User: The target is a DUF2958 domain-containing protein from Xanthomonadaceae, and the starting design is a 65-residue minibinder.

Target: MPDIPNEANPLKPGEIYEDPFFHPCLCLGLDDAGFAWGVSLFDGSYPRQTDLYMSGIRRLTLEEAWEWRMRGPDAIAAIWLAEHPELQLP

Starting binder: MSLEEEFLRAMGALKAVLLELLREYYRAGPERRPEVHRRIRALEKAMYEMIREYRREVARRRRRQ

Modelled complex:
Amino acid sequence: MPDIPNEANPLKPGEIYEDPFFHPCLCLGLDDAGFAWGVSLFDGSYPRQTDLYMSGIRRLTLEEAWEWRMRGPDAIAAIWLAEHPELQLP
Amino acid sequence: MSLEEEFLRAMGALKAVLLELLREYYRAGPERRPEVHRRIRALEKAMYEMIREYRREVARRRRRQ
């Protein structure tokens, strides 16, 4: 069951999450507008900003982040596709 | 179709392409990985620009109301 940040349990600095572009990221903090800012554990890219229109973020366990980093999105791609069956490539 | 619906549909299509590029990165041998990564970065840059443009247009429409 995905662990989705929300108002009662918001994403916090130090937590690991999947951003809307599928990257496992380390949360560095939130800005004044409430957007999360992170650094990619896939390729080190920074800054990566997450907003509400790009929802699809979820917290990752350390094991999930490691599997993603070492094996790619297929470690967790089945979860994502099961939640979004309409998003198949033509 | 509304501005929001059009944006979400376009982003969904681009996210599907992005996921496939990420899969390709992990299937690729070391000789091809830098090129695949460059394509990932280029697509993400374009998607971030689309988000910025969308946010600006939403803000513009709010100010006119």
């Amino acid at each position: 069951m995905p662990d989705i940040p929300n108002e009662a349990n918001p994403l916090k600095p130090g937590e690991i999450y999947e951003d809307p572009f599928f990257h496992p990221c380390l949360c560095l903090g939130l800005d004044d507008a409430g957007f999360a800012w992170g650094v990619s554990l896939f390729d080190g890219s920074y800054p990566r900003q997450t907003d509400l229109y790009m929802s699809g973020i979820r917290r990752l366990t350390l094991e999930e982040a490691w599997e993603w980093r070492m094996r790619g999105p297929d470690a967790i791609a089945a979860i994502w596709l099961a939640e979004h069956p309409e998003l198949q490539l033509p | 179709m509304s501005l929001e619906e059009e944006f979400l549909r376009a982003m969904g299509a681009l996210k599907a392409v992005l996921l496939e590029l990420l899969r390709e990165y992990y299937r690729a041998g070391p000789e091809r990985r830098p090129e695949v990564h460059r394509r990932i970065r280029a697509l993400e840059k374009a998607m971030y620009e689309m988000i910025r443009e969308y946010r600006r247009e939403v803000a513009r429409r709010r100010r006119r109301q």

How does the binder sit?

Model: It lays two helices against a largely loop-built surface. On helix 1, L18, L19 and L22 cover a hydrophobic patch including target F21, F22, F42, W68 and P73, while Y26 lies along target W68 to P73. Helix 2 helps surround target F21 and adds polar links through H37, E44 and R55.

All structures and binding effects here are computed, not measured, and may be mistaken. Each step mutates the template, meaning the best binder so far.

User: Up, down or flat: how do F7M, V17T and E44R affect predicted binding?

Model: Sharply down, with no reliable pose. F7 and V17 on helix 1 make no lasting target contact. E44 on helix 2 hydrogen-bonds to target H23 and forms a salt bridge with target R48. Arginine would bring like charges together, a plausible cause, though this step doesn't isolate it. The starting design remains the template.

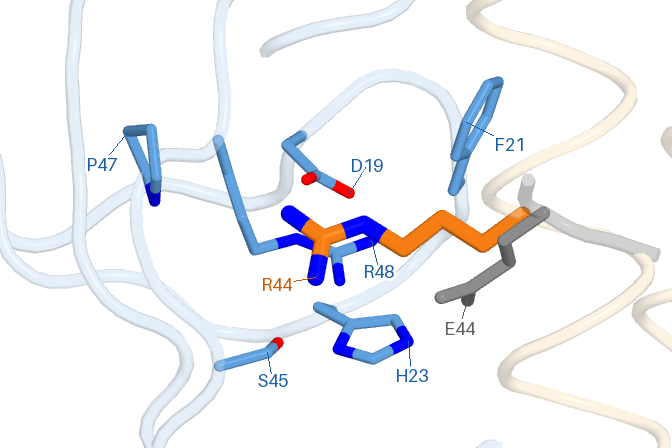
E44R overlaid on the template's pose near target H23 and R48, with the old side chain gray, the new one orange and target residues blue. Throughout, dashed lines are the polar contacts of just the one model drawn; some don't hold up in repeat predictions, and the text doesn't count them.

User: Is the variant with E20I, M47L and R55Y a poorer predicted binder than the template?

Model: Yes, a poorer binder, so it is dropped. Position 20 on helix 1 stays out of contact, and position 47 on helix 2 still touches target F21. Further along, R55 rests on target F35 and bonds to target Q49 and D51; tyrosine trades all that for packing against target M54. E44 also slips off target F21. The lost polar links may explain the decline.

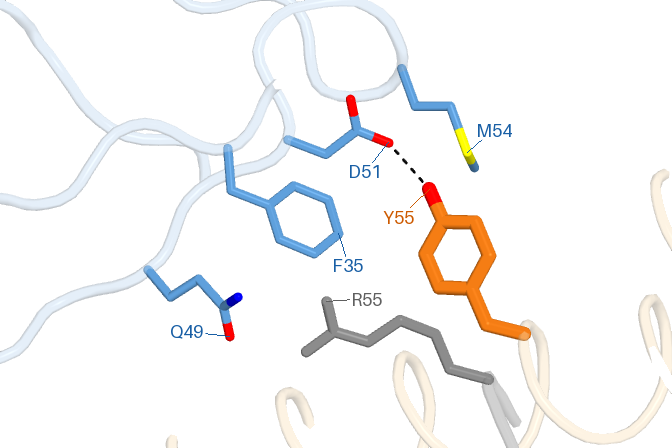
R55Y beside target F35, Q49, D51 and M54.

User: Is the binder expected to be worse after K15L and R41A?

Model: Yes, much worse, and no convincing complex emerges. R41 on helix 2 has no steady partner, but K15 on helix 1 lies against target F22 and hydrogen-bonds to the backbone of target P20. Leucine's side chain cannot donate that bond, making it the likelier culprit.

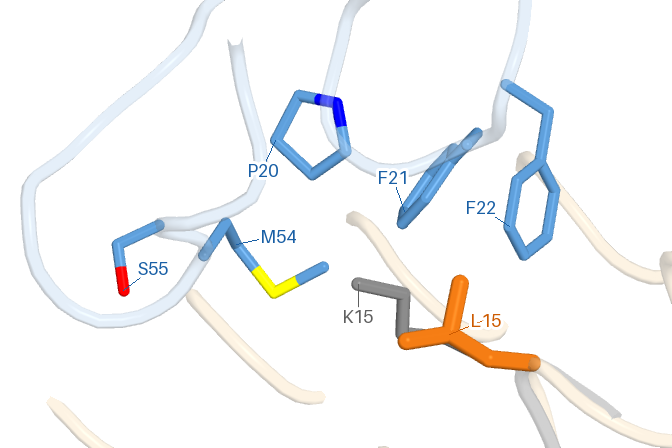
K15L overlaid on the template's pose near target P20, F21 and F22.

User: How do Y26L, R41H and Y48F alter modelled recognition of the target?

Model: Recognition worsens greatly, leaving the pose uncertain. Y26 spreads across target F42 and W68 to P73, hydrogen-bonding to the backbone of target R69. Leucine lacks both the broad ring and the hydroxyl. That loss looks more serious than changing the unengaged R41 or keeping a ring at helix 2 position 48, beside target F21, but the effects aren't separated.

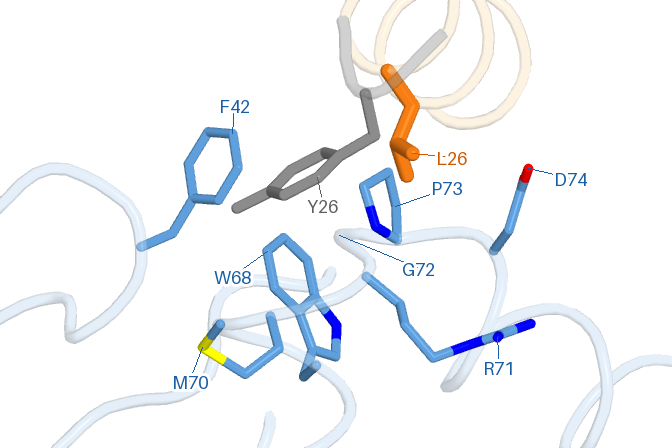
Y26L among target F42, W68, R71 and P73.

User: In the model, do L18F and R23F tighten or loosen the complex?

Model: They loosen it severely, and no dependable pose remains. On helix 1, L18 nestles against target F21 and F22, while R23 pairs with target D74. Crowding at 18 or a poorly fitting ring at 23 could be responsible.

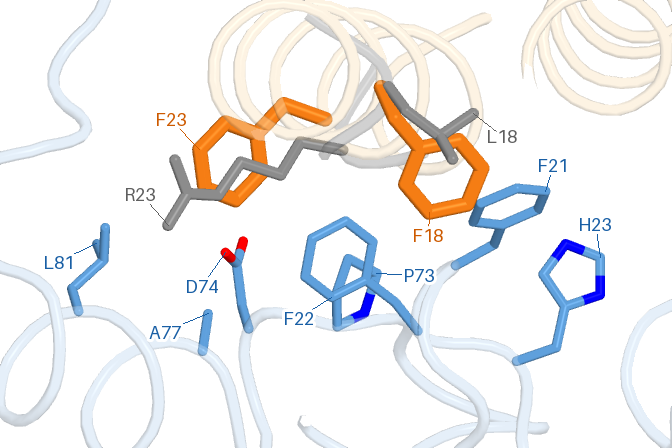
L18F and R23F overlaid on the template's pose near target F21, F22 and D74.

User: Categorise M11F, R23M and I51Q by predicted affinity: enhancing, reducing or neutral.

Model: Affinity-enhancing, and this becomes the template. On helix 1, M11 only grazes target F21, whereas phenylalanine packs against it. M23 gives up the salt bridge but lies across target P73, D74 and A77. On helix 2, Q51 loses most of isoleucine's contact with target F21 and M54. Elsewhere, A16 gains target W80 and L18 loses target F22. Better nonpolar packing along helix 1 may outweigh the losses, though no mutation can be credited alone.

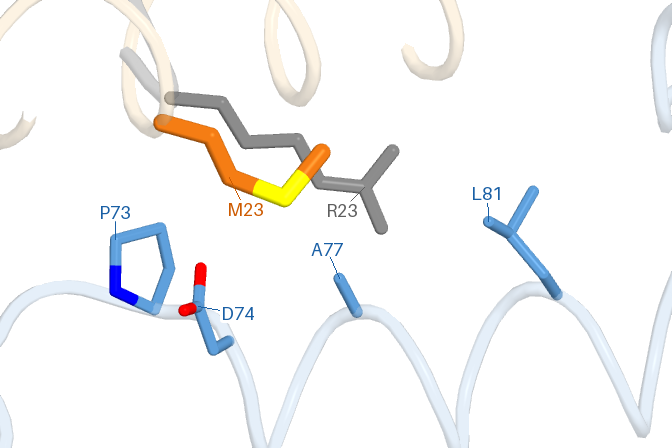
R23M beside target P73, D74 and A77.

User: Do L19W, M23V and Y26S send predicted binding up, down or leave it flat?

Model: Far down, with no trustworthy pose. L19 sits among target F22, P73, A77 and W80, where tryptophan may be too bulky. Valine shortens the reach toward target P73 from position 23, and serine removes the broad ring at 26. Any of these could contribute.

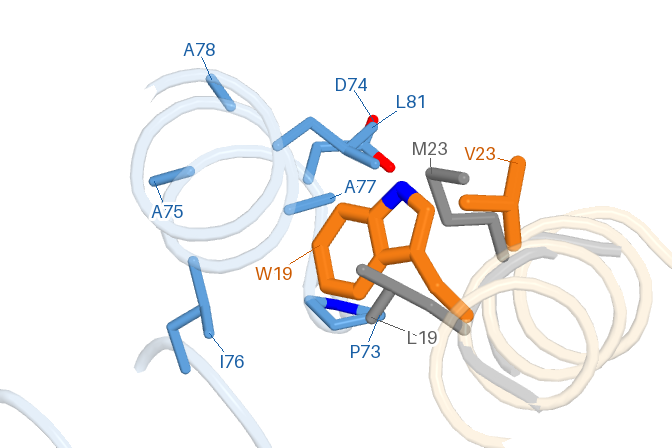
L19W and M23V overlaid on the template's pose near target P73, D74 and A77.

User: Do L19F and M23Q make a poorer binder in the predictions?

Model: Yes, a far poorer one, without a settled binding mode. Phenylalanine again enlarges the side chain facing target F22 and P73, while glutamine puts a polar amide where methionine covers target P73 and A77. Both are reasonable suspects.

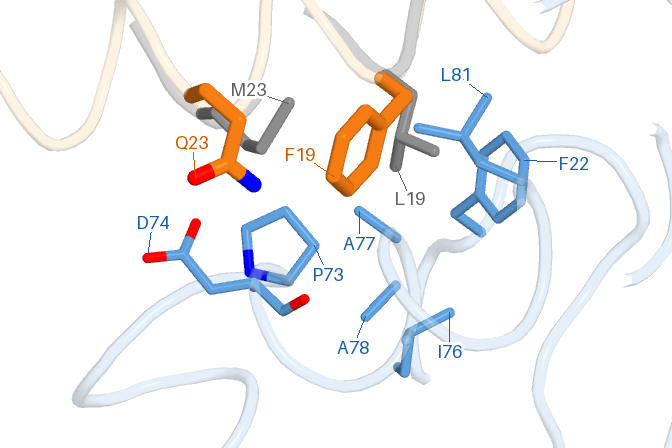
L19F and M23Q overlaid on the template's pose near target F22, P73 and A77.

User: After E44L and Y48S, is the binder predicted to be worse than the template?

Model: Yes, it binds far worse in the model and cannot be reliably placed. Leucine cannot reproduce E44's polar bonds to target H23 and R48. Serine is probably too short to keep the hydrogen bond that Y48 makes to target Q49 in this template.

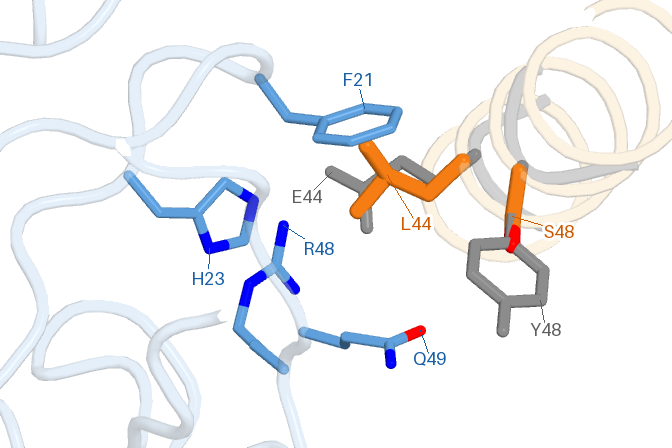
E44L and Y48S overlaid on the template's pose near target H23, R48 and Q49.

User: How does E44M alone alter predicted recognition?

Model: Recognition worsens drastically, and the pose becomes uncertain. Here the loss belongs to a single position. Methionine might still pack against target F21, but it has no carboxylate for target H23 and R48. A need for that acidic group would also fit the arginine and leucine results.

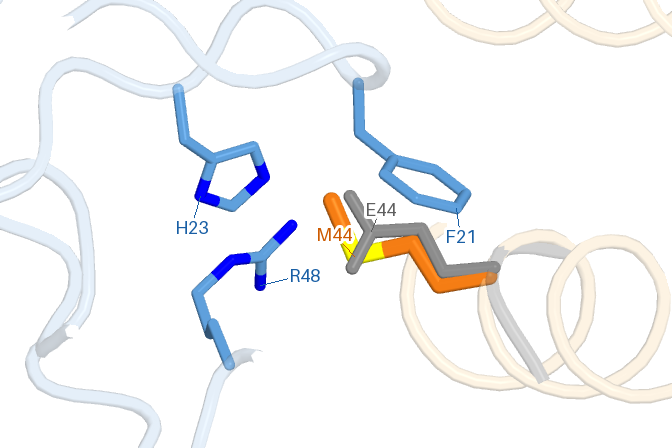
E44M overlaid on the template's pose near target F21, H23 and R48.

User: Do L22F and E44L tighten or loosen the modelled complex?

Model: They loosen it greatly, leaving no credible pose. L22 fits among target F22, F42, W68 and P73, where a ring might crowd. However, losing the glutamate at 44 could account for everything, so this says little about position 22.

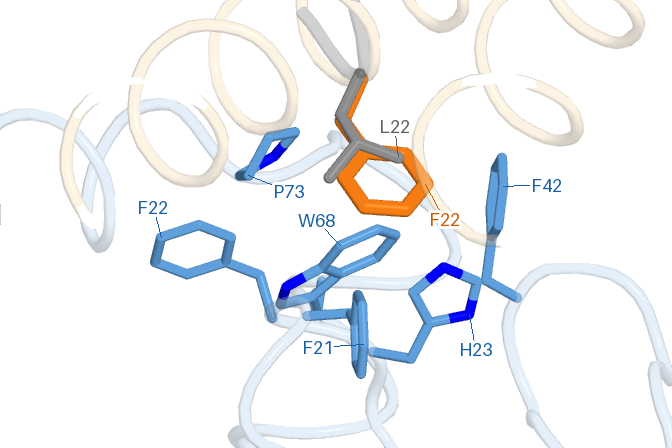
L22F overlaid on the template's pose near target F22, F42, W68 and P73.

User: Is G12N expected to be affinity-enhancing, affinity-reducing or affinity-neutral?

Model: Affinity-enhancing, so N12 joins the template. Glycine at this helix 1 position only brushes target W80 and L87. Asparagine supplies a side chain that rests against target W80, probably filling unused space. Replacing flexible glycine may also steady the helix.

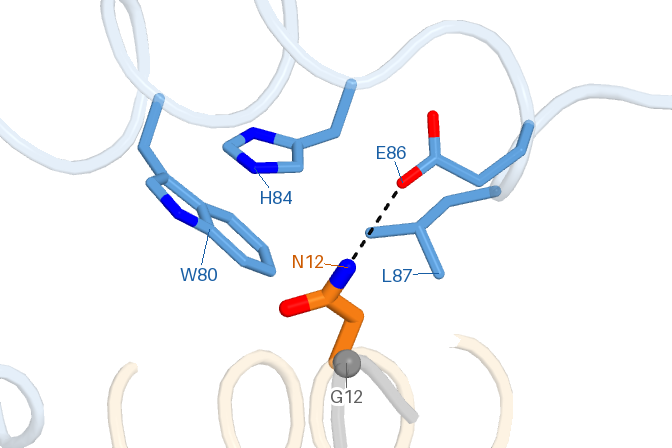
G12N beside target W80 and L87.

User: With E4R and R38A, is predicted binding up, down or flat?

Model: Flat, and the template is unchanged. Early in helix 1, E4 has no lasting contact, and arginine merely skims target Y53 and M54. Position 38 on helix 2 stays clear of the target either way. Both seem peripheral.

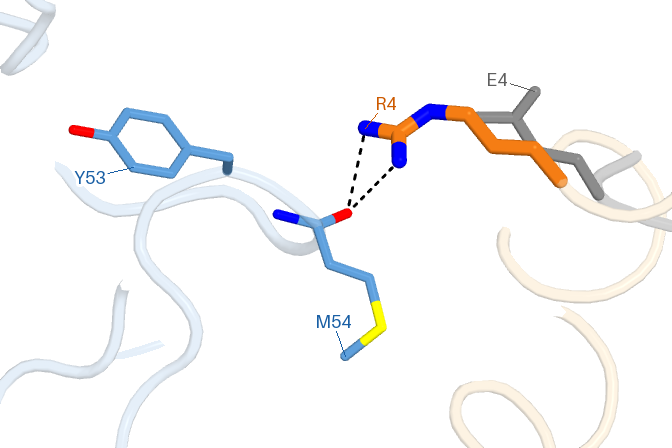
E4R near target Y53 and M54.

User: Is the variant with E4R and H37Y a poorer predicted binder?

Model: No, an equivalent one, and it isn't adopted. R4 now hydrogen-bonds to the backbone of target M54. Tyrosine keeps H37's packing and hydrogen bond with target D43 and also reaches target F42. The contacts don't explain why these additions bring no gain.

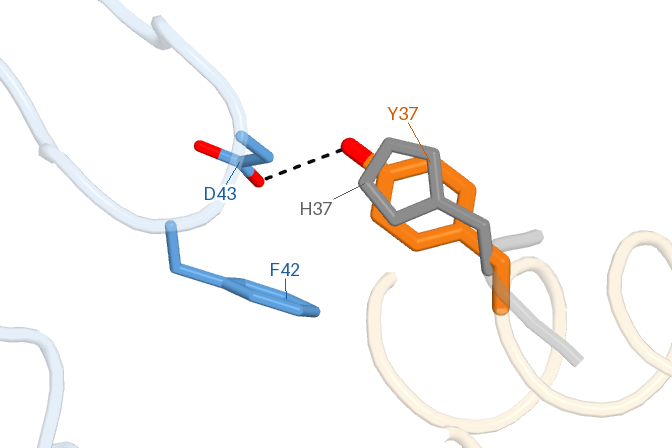
H37Y beside target F42 and D43.

User: Is the modelled binder worse after K15N, L18M and L22E?

Model: Yes, far worse, with its placement unresolved. Asparagine is probably too short to follow K15 past target F22 and W80 to the backbone of target P20. Glutamate at 22 would bury a charge among the target's aromatic rings. Methionine at 18, beside target F21, looks milder, but its effect is hidden among the others.

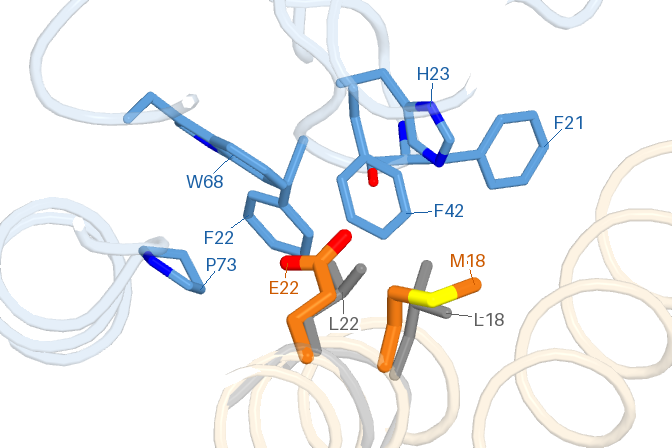
L22E and L18M overlaid on the template's pose near target F21, F22, F42 and W68.

User: What does L19R do to predicted recognition?

Model: Recognition worsens greatly. Arginine keeps contact with target F22 and forms a salt bridge with target D74, but loses leucine's packing on target P73, A77 and W80. The binder shifts: N12 and K15 leave target W80, and Q51 leaves target M54. Together with the tryptophan and phenylalanine variants, this suggests a site suited to a compact hydrophobic side chain.

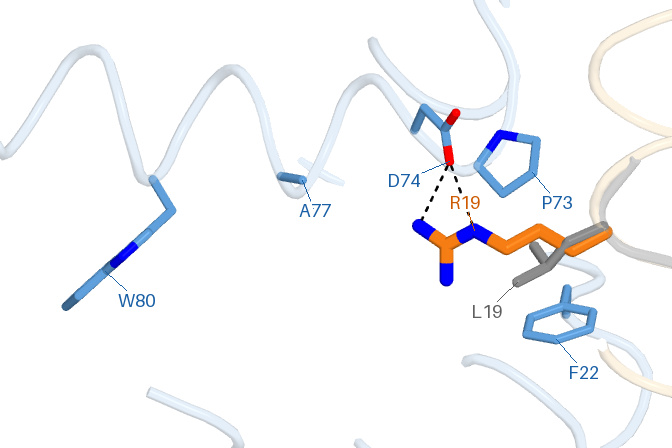
L19R among target F22, P73, D74, A77 and W80.

User: Does Y25F tighten or loosen the computed complex?

Model: Neither; the modelled complex holds about as well, and Y25 stays. Both rings at this helix 1 position lean on target F42, so the hydroxyl appears dispensable.

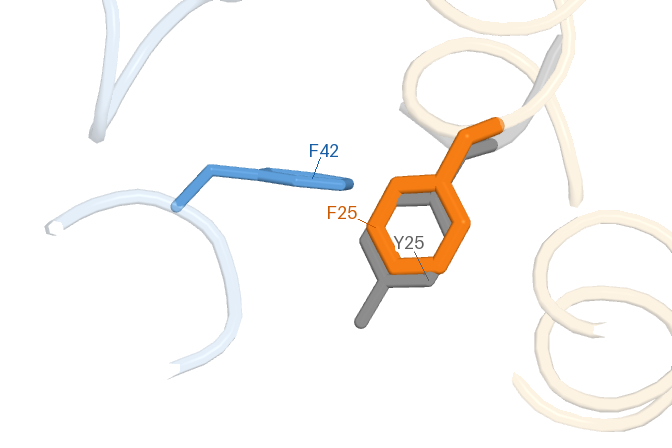
Y25F beside target F42.

User: Categorise A13E and K15R by their expected effect on affinity.

Model: Affinity-neutral, so neither is kept. On helix 1, glutamate turns A13's faint touch on target L87 into fuller packing, while L22 loses target F22. Arginine preserves lysine's bond to the backbone of target P20 and its packing on target F22 and W80. Unlike leucine or asparagine, it is a long, positively charged donor, which may be why it serves.

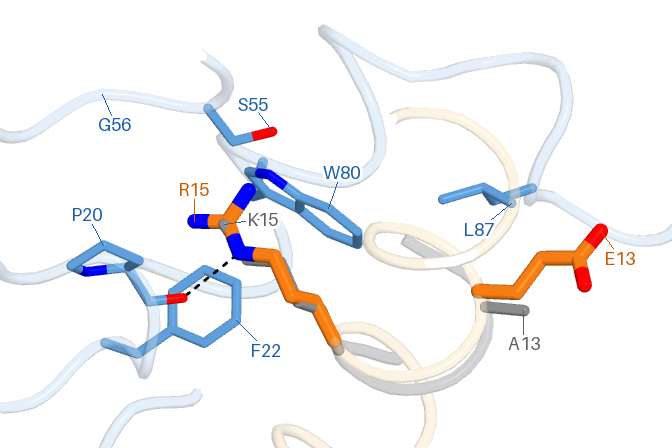
K15R and A13E near target P20, F22, W80 and L87.

User: Up, down or flat: how do E20A and E31R affect predicted binding?

Model: Up, and both enter the template. E20 has no steady partner, but alanine packs against target P90. Position 31, in the binder's loop, stays out of contact. L19 and M23 gain target L89 and R27 pairs with target D74, while L22 loses target P73. The smaller side chain may let the target's tail settle against helix 1, though E31R could contribute through overall charge.

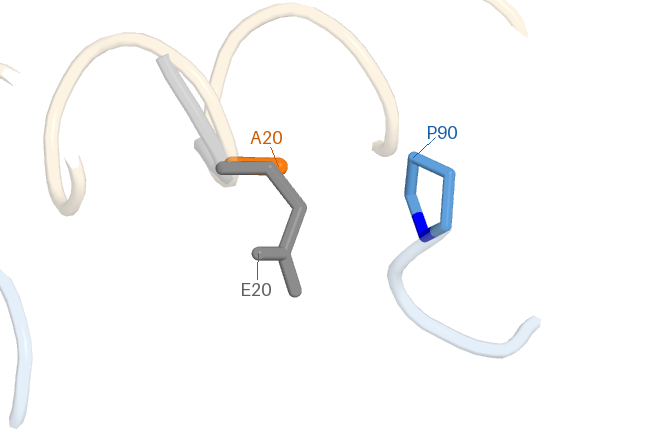
E20A beside target P90.

User: Which design comes out best overall?

Model: The one carrying M11F, G12N, E20A, R23M, E31R and I51Q. It has a confidently modelled interface and is predicted to bind far better than the starting design.

Final binder: MSLEEEFLRAFNALKAVLLALLMEYYRAGPRRRPEVHRRIRALEKAMYEMQREYRREVARRRRRQ

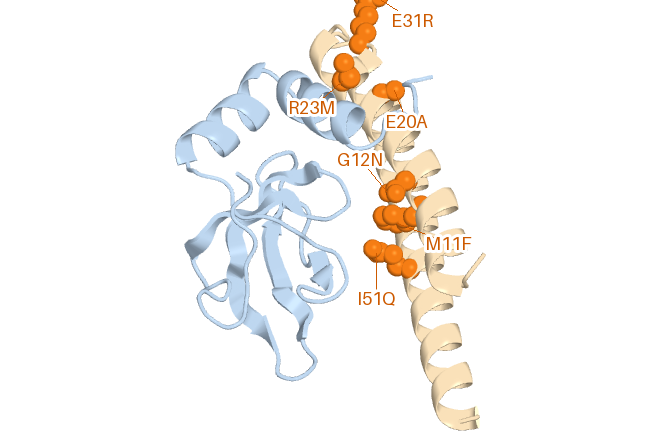
The whole final complex, with the target pale blue, the binder pale orange and side chains that differ from the start as orange spheres.

User: What does this target want from a binder?

Model: The predictions favor a closely fitted hydrophobic face held by specific polar bonds. Single mutations give the clearest evidence: keep glutamate at binder position 44 for target H23 and R48, keep leucine at 19 among target F22, P73 and A77, and prefer asparagine to glycine at 12, beside target W80. Either tyrosine or phenylalanine serves at 25.

Combined mutations suggest keeping tyrosine at 26 for target W68 and R69, lysine or arginine at 15 for the backbone of target P20, leucines at 18 and 22 for the aromatic patch, and arginine at 55 for target D51. Phenylalanine at 11, alanine at 20 and methionine at 23 appear in improved designs, packing against target F21, P90 and P73 respectively.

The predictions argue against replacing the acid at 44, putting charge in the hydrophobic center and, less certainly, enlarging its leucines or shrinking Y26. Extra contacts at the rim, as at positions 4, 13 and 37, bring no clear predicted gain, and a new salt bridge at 19 does not make up for the packing it displaces.